The target was a PTS EIIB type-1 domain-containing protein from Helcococcus.

Target sequence: MFFELFGRKSIIEKINIADLVSSLGGKENILSHEICSSRIRITILKSSDFNEQMLKKCNLPGYSLPEDNKVHLIIGPDVSKFYEKLKCYI

Starting nanobody, numbered sequentially along the chain: QVQLVESGGGLVQAGDSLRLSCAASGRTFDSRLMGWFRQALGKEREFVAVINLRSGSTYYTDSVKGRFTISRDNAKNTVYLQMNSLKPEDTAVYYCAREKVERVGGEVIYTNDYYWGQGTQVTVSS

Folding the sequences together gives this model.
């Protein structure tokens, strides 16, 4: 099974980041973003521009919504690498 | 456990309307999204419409916007899909779906998974 492990792409590498940003209402709707542990904490401007069904289609490991204008993306151990890619779109 | 019971499918002509119903029972306290997916013969299951049961916000796939309307009756734990101006390409098994939610240490975690009903056939002949 060694070659299968090295041949697999991580779930995080397959996430369409442009779609993820669109699900949050676009880059203009993102007020702040930060890494915390294995998560990225996003604060958005207009919660009405948040498209949760579109977020689900991005196939993140998970997410939480602690407040109406806060979306916490659960990423995992590759969060720093993912965040560098995300910053290119926001 | 969540159980979902669809009804309202049938055979209709192009241009006709149908109304689907889905009644939910079981554990639903943290789950907010409920709605409809469909699967045409030989195709993968696709998203149709969903409503956020707390906010009332609705989301539709592009091909049904303006023709389909999702609504809710929270007292009956039921969602409805009003399907107007039906087309042959709307022919599919329609599945009711309810958001799966995990609770970890008091935190509610949303996923991209659903509870599914058994499906109801909608057939639109030309």
């Amino acid at each position: 099974m060694f070659f299968e492990l090295f041949g697999r792409k991580s779930i995080i590498e397959k996430i369409n980041i442009a779609d993820l940003v669109s699900s949050l209402g676009g880059k203009e709707n993102i007020l702040s973003h930060e890494i915390c542990s294995s998560r990225i904490r996003i604060t958005i401007l207009k919660s009405s521009d948040f498209n949760e069904q579109m977020l689900k289609k991005c196939n993140l490991p998970g997410y939480s919504l602690p407040e109406d204008n806060k979306v916490h993306l659960i990423i995992g151990p590759d969060v720093s690498k993912f965040y560098e890619k995300l910053k290119c779109y926001i | 456990q969540v159980q979902l019971v669809e009804s309202g499918g049938g055979l209709v002509q192009a241009g006709d309307s149908l109304r689907l119903s889905c009644a939910a029972s079981g554990r639903t306290f943290d789950s907010r999204l409920m709605g409809w997916f469909r699967q045409a013969l030989g195709k993968e299951r696709e998203f149709v419409a969903v409503i956020n049961l707390r906010s009332g916000s609705t989301y539709y796939t592009d091909s049904v916007k303006g023709r389909f309307t999702i609504s809710r009756d929270n007292a009956k734990n039921t969602v409805y899909l009003q399907m107007n101006s039906l087309k042959p390409e709307d022919t599919a098994v329609y599945y009711c779906a309810r958001e799966k939610v995990e609770r970890v240490g008091g935190e509610v975690i949303y996923t991209n998974d659903y509870y599914w009903g058994q499906g109801t056939q909608v057939t639109v002949s030309s």

All structures and binding effects described here were computed, and none was measured.

The first mutant, N112->S in CDR3, was predicted to bind better than the starting design. The asparagine had hydrogen-bonded to target N59. Serine rested against N59 and instead bonded to the target backbone at K56 and L60, probably because its short side chain could tuck in close to the main chain. This mutant became the reference.

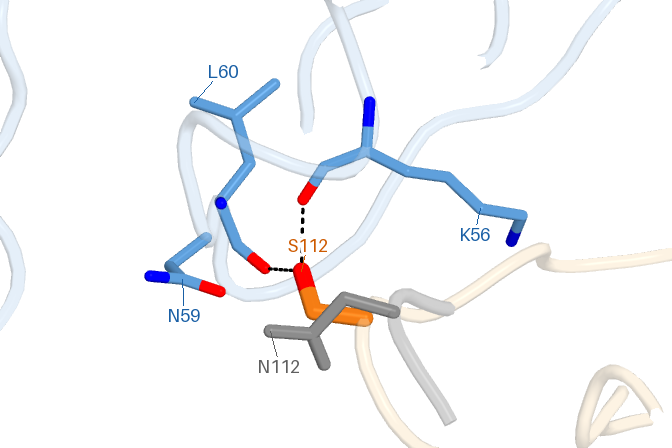
N112->S beside target K56, N59 and L60, with the old side chain gray, the new one orange and target residues blue. Each close-up shows one of several predicted models, with close polar atoms joined by dashes; some don't hold up in repeat predictions, and the text doesn't count them.

Combining L33->Y in CDR1 with E107->G in CDR3 made binding far less likely, by the model. In the reference, L33 lay against target E52 and K56, while E107 formed a salt bridge with target R39 and a hydrogen bond with S64. The mutant had no reliable docked position. Tyrosine may have been too bulky, and glycine had no side chain to offer R39, but the two effects could not be separated.

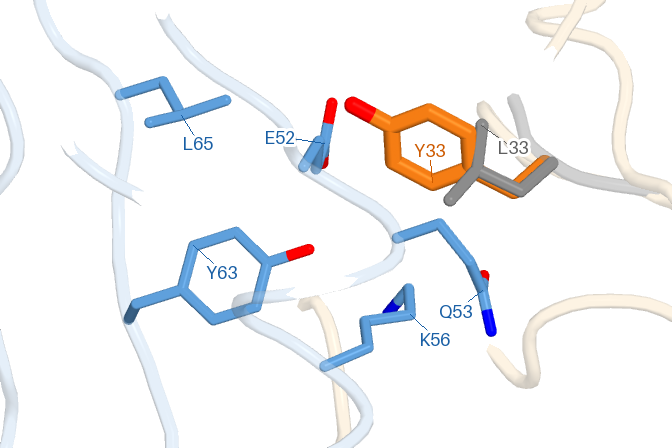
L33->Y overlaid on the reference pose, near target E52, Q53, K56, Y63 and L65.

The CDR3 pair I109->E and S112->T was strongly disfavored by the calculation. The model could not place this mutant with confidence. Glutamate put a charge where isoleucine had made a hydrophobic contact with target I74, and threonine added a methyl group where serine sat close to the target backbone. Either could have been responsible.

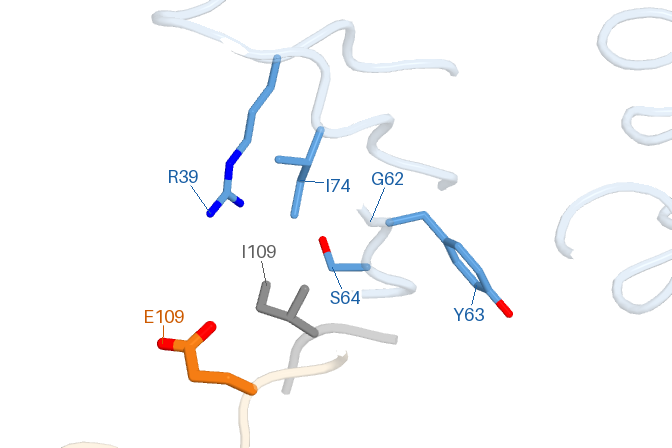
I109->E overlaid on the reference pose, near target R39, G62, Y63, S64 and I74.

With L33->W and T111->V, the modelled interaction got much weaker, and no dependable complex emerged. Tryptophan may have crowded the space leucine occupied beside target E52 and K56. T111, in CDR3, had bonded to K56 through its backbone, which valine also has, although losing the hydroxyl could have altered the loop's shape.

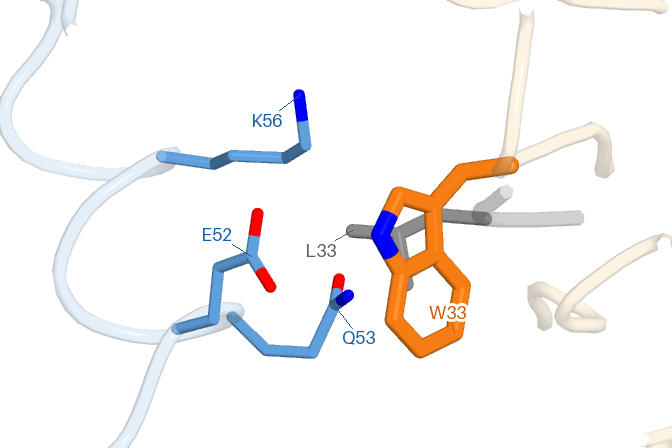
L33->W with target E52, Q53 and K56.

E99->Q in CDR3 was expected to hurt binding. The glutamate had formed a salt bridge with target K56 while sitting near the like charge of target E52. Glutamine still touched K56 and gained a hydrogen bond to target Y63. Elsewhere, binder R32 settled against target E52 and L65, and binder N52 bonded to E52, but S112 lost its bond to the K56 backbone. The gains apparently did not make up for leaving K56 without a charged partner.

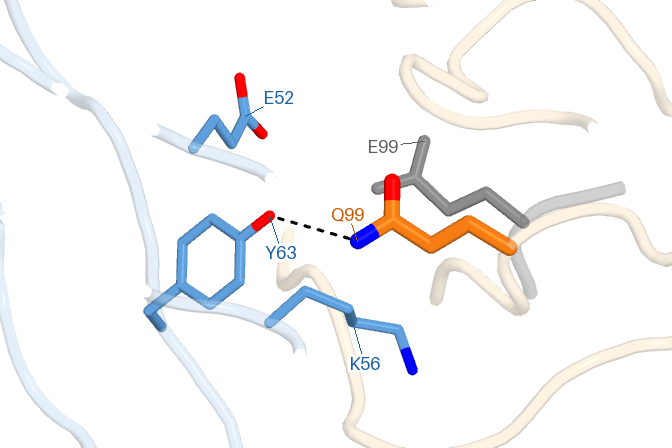
E99->Q with target E52, K56 and Y63.

A mutant carrying N52->D in CDR2 and S112->L was predicted to bind far worse. Its placement was too uncertain to read contacts from. Binder N52 had only grazed target E52, and aspartate there would bring two negative charges together. Leucine, meanwhile, could not reproduce serine's side-chain bonds to the target backbone. Both mutations were plausible causes.

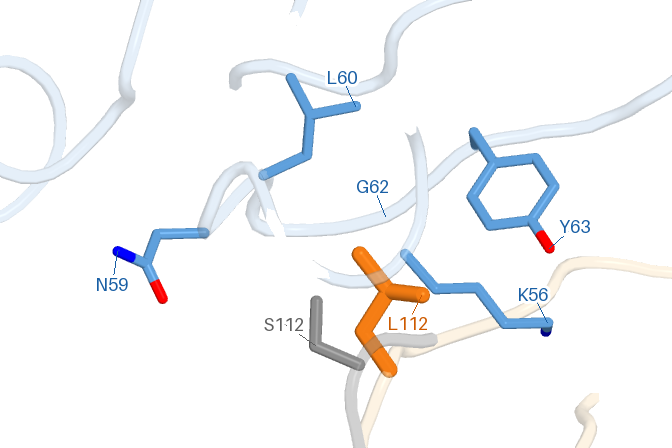
S112->L with target K56, N59, L60, G62 and Y63.

L33->H together with I109->L weakened the modelled interaction. Leucine at 109 kept the contact with target I74. Histidine at 33 still touched target E52 but no longer K56, and binder Y59 came away from target N51. The lost packing suggested that histidine fitted less well, though the change of shape at 109 may also have mattered.

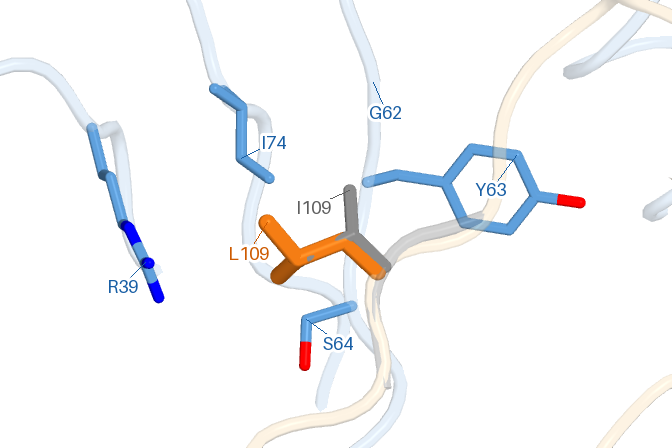
I109->L with target R39, G62, Y63, S64 and I74.

Y114->D in CDR3 left the nanobody much less likely to bind, by the model. The tyrosine had hydrogen-bonded to target Q53, and the mutant found no convincing pose. Besides giving up that bond, the mutation added an acid to a region that already held binder E99 and target E52, so the local negative charge may have become excessive.

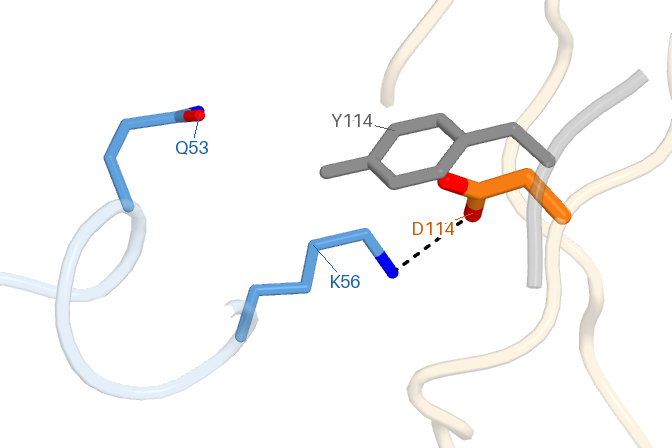
Y114->D with target Q53 and K56.

The calculation strongly disfavored E107->Y and gave no trustworthy complex. Tyrosine can form hydrogen bonds, but it could not replace glutamate's salt bridge to target R39. Because this mutation stood alone, it suggested that the charge at 107 mattered, although the ring's bulk could have added to the cost.

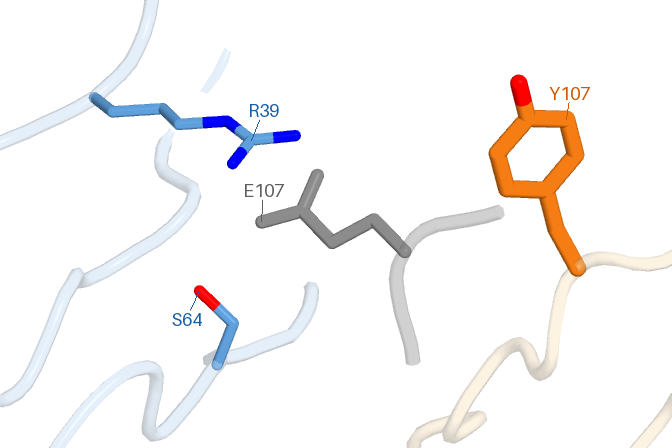
E107->Y overlaid on the reference pose, near target R39 and S64.

S55->T in CDR2 left predicted binding about the same. Neither side chain made a consistent contact with the target, which probably explained the tolerance. S112 lost its bond to the target K56 backbone with no evident penalty. The mutation was not kept.

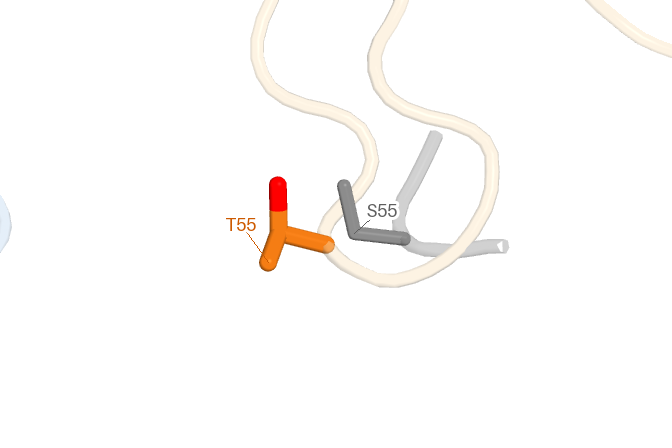
S55->T, with no target residue near enough to be drawn.

The mutation E107->D was predicted to make binding worse. Aspartate kept the salt bridge with target R39 but lost the hydrogen bond and packing with S64, which bonded to the backbone of binder V108 instead. Charge alone therefore seemed insufficient: glutamate's extra methylene probably let it reach both target residues.

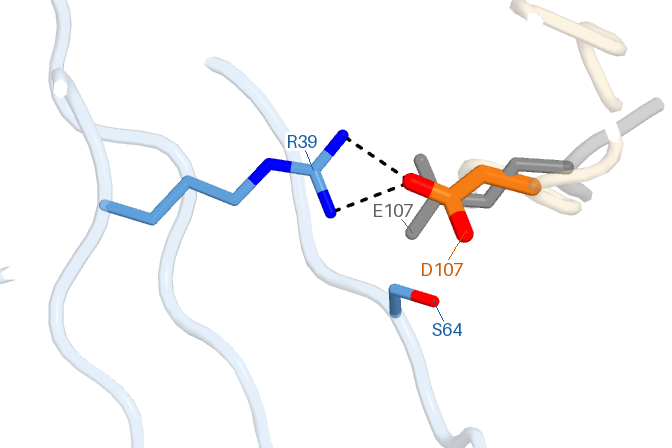
E107->D with target R39 and S64.

I109->R was expected to hurt a great deal, and the model settled on no clear binding mode. A long, positively charged side chain replaced the compact one that had lain against target I74. It probably suited that hydrophobic spot poorly and may also have been repelled by nearby target R39.

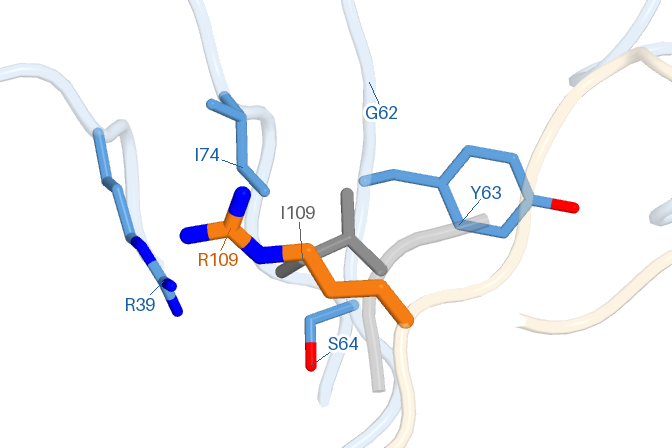
I109->R with target R39, G62, Y63, S64 and I74.

When Y59->H in CDR2 was paired with E107->L, the modelled interaction became far weaker. No reliable pose remained. Binder Y59 had covered target N51 and Q53, and histidine offered a smaller ring. Leucine removed the charge facing target R39, which fitted the earlier losses at 107, but histidine's share was unknown.

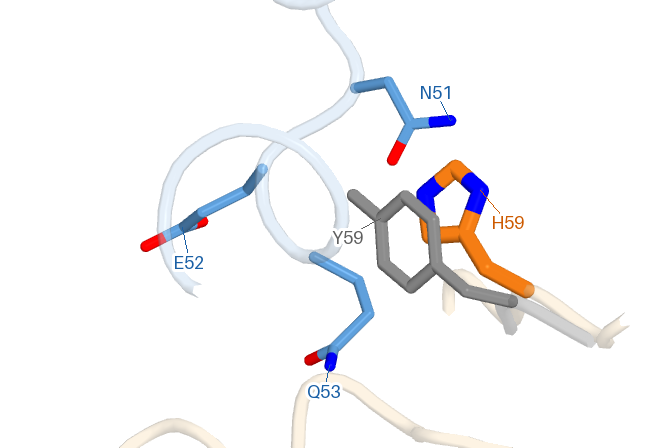
Y59->H overlaid on the reference pose, near target N51, E52 and Q53.

S112->Q was predicted to bind much worse, with no well-defined complex. Glutamine is a capable hydrogen bonder, so polarity was evidently not enough. It was probably too long for the space where serine met the backbone of target K56 and L60.

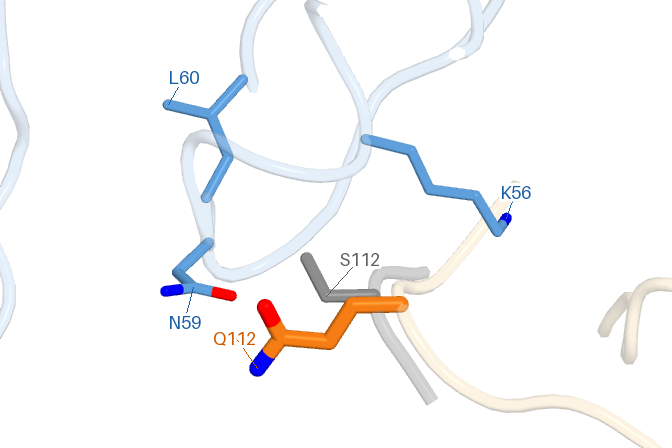
S112->Q with target K56, N59 and L60.

On its own, S112->T was disfavored by the calculation. Threonine touched target K56, but the backbone hydrogen bonds and the contact with target N59 disappeared. Its methyl branch may have kept the hydroxyl from lining up. The loss was milder than with I109->E alongside it, implying that the glutamate had added a cost of its own.

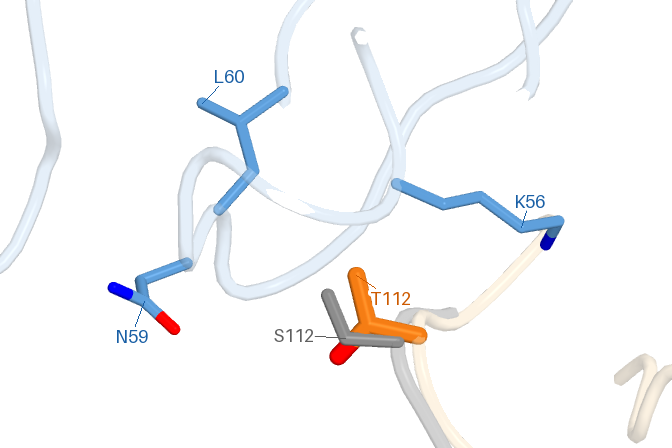
S112->T with target K56, N59 and L60.

Together, E99->Q and Y114->D made the nanobody far more likely to bind, by the model. D114 formed a salt bridge with target K56 in place of tyrosine's bond to Q53. Q99 lay against K56 and bonded to target Y63. As with E99->Q alone, binder R32 gained packing on target E52 and L65, and binder N52 bonded to E52. The backbone bond from T111 to K56 was lost.

Each mutation had been unfavorable alone, so the benefit belonged to the pair. The likely explanation was that the acid had moved: K56 still had a charged partner, while position 99 no longer repelled E52. This mutant became the reference, with S112 retained.

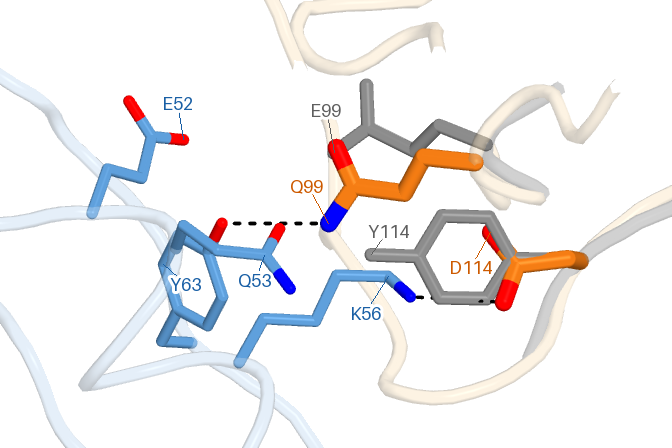
E99->Q and Y114->D with target E52, Q53, K56 and Y63.

Against that reference, L33->I with E107->L was predicted to bind far worse. Isoleucine kept leucine's contacts and added target Q53. L107 touched target S64 but lost the hydrogen bond to it and the salt bridge to R39. The backbones of binder S57 and V108 gained bonds to Q53 and S64, respectively. However, binder Y59 left target N51 and Q53, and I109 shifted from target I74 to G62. The missing acid was a likely cause, though a contribution from I33 could not be excluded.

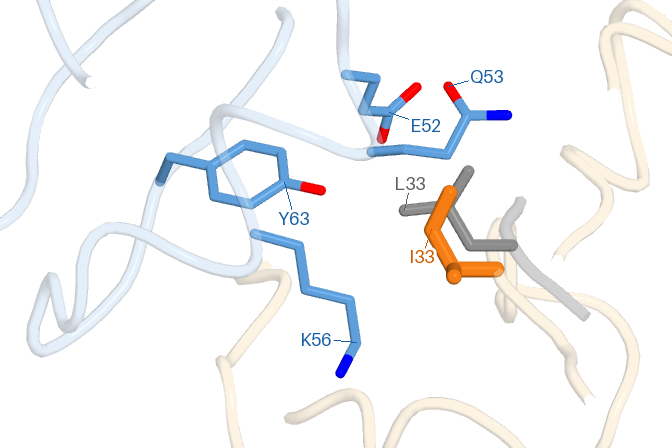
L33->I with target E52, Q53, K56 and Y63.

The CDR3 mutations Y110->V and T111->K were expected to hurt substantially. Valine preserved the backbone-to-backbone bond with target Y63 and touched Y63 and K56, but lost the ring's packing on S64 and L65. K111 made a backbone bond to K56, while bringing another positive charge near it. Q99 picked up a bond to target E52, binder N52 and S112 lost theirs to E52 and K56, and binder Y59 left target N51. Lost aromatic packing, charge repulsion or both could have explained the result.

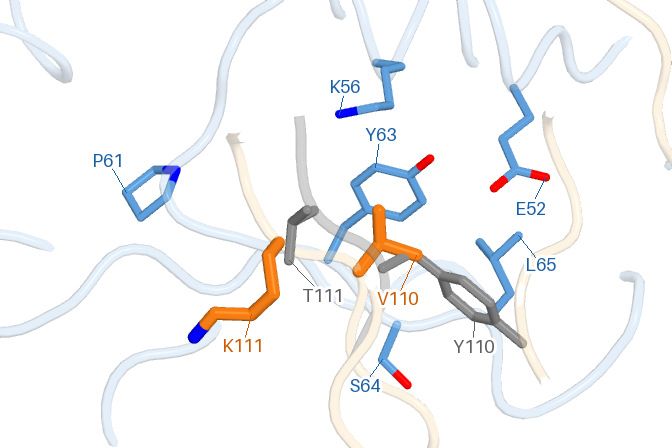
Y110->V and T111->K with target E52, K56, P61, Y63, S64 and L65.

The best design overall carried E99->Q, N112->S and Y114->D. It had a confidently modelled interface and was predicted to bind far better than the starting nanobody.

Final sequence: QVQLVESGGGLVQAGDSLRLSCAASGRTFDSRLMGWFRQALGKEREFVAVINLRSGSTYYTDSVKGRFTISRDNAKNTVYLQMNSLKPEDTAVYYCARQKVERVGGEVIYTSDDYWGQGTQVTVSS

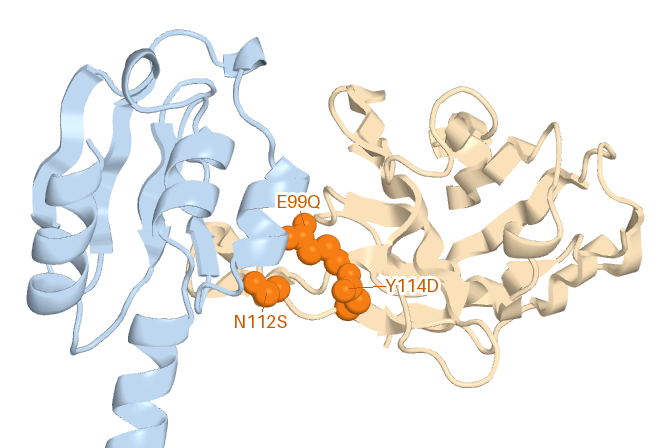
The final complex, with the target pale blue, the binder pale orange and the side chains that differ from the start as orange spheres.

The predictions favored an interface carried mainly by CDR3. At the target helix bearing E52 and K56, they preferred neutral Q99 combined with acidic D114, and a small, unbranched serine at 112 to meet the target backbone. At the target strands, they favored glutamate at 107, long enough to reach both R39 and S64, and hydrophobic isoleucine at 109 against I74.

Binder Y110 along target Y63 to L65, L33 against E52 and K56, and Y59 over N51 and Q53 looked worth keeping, though they were only ever replaced in double mutants. Binder R32 and N52 supplied polar partners for target E52, and F47 and V50 packed against Q53. The calculations argued against a shorter or uncharged residue at 107, a charge at 109, anything larger than serine at 112, and having acids at both 99 and 114 or at neither.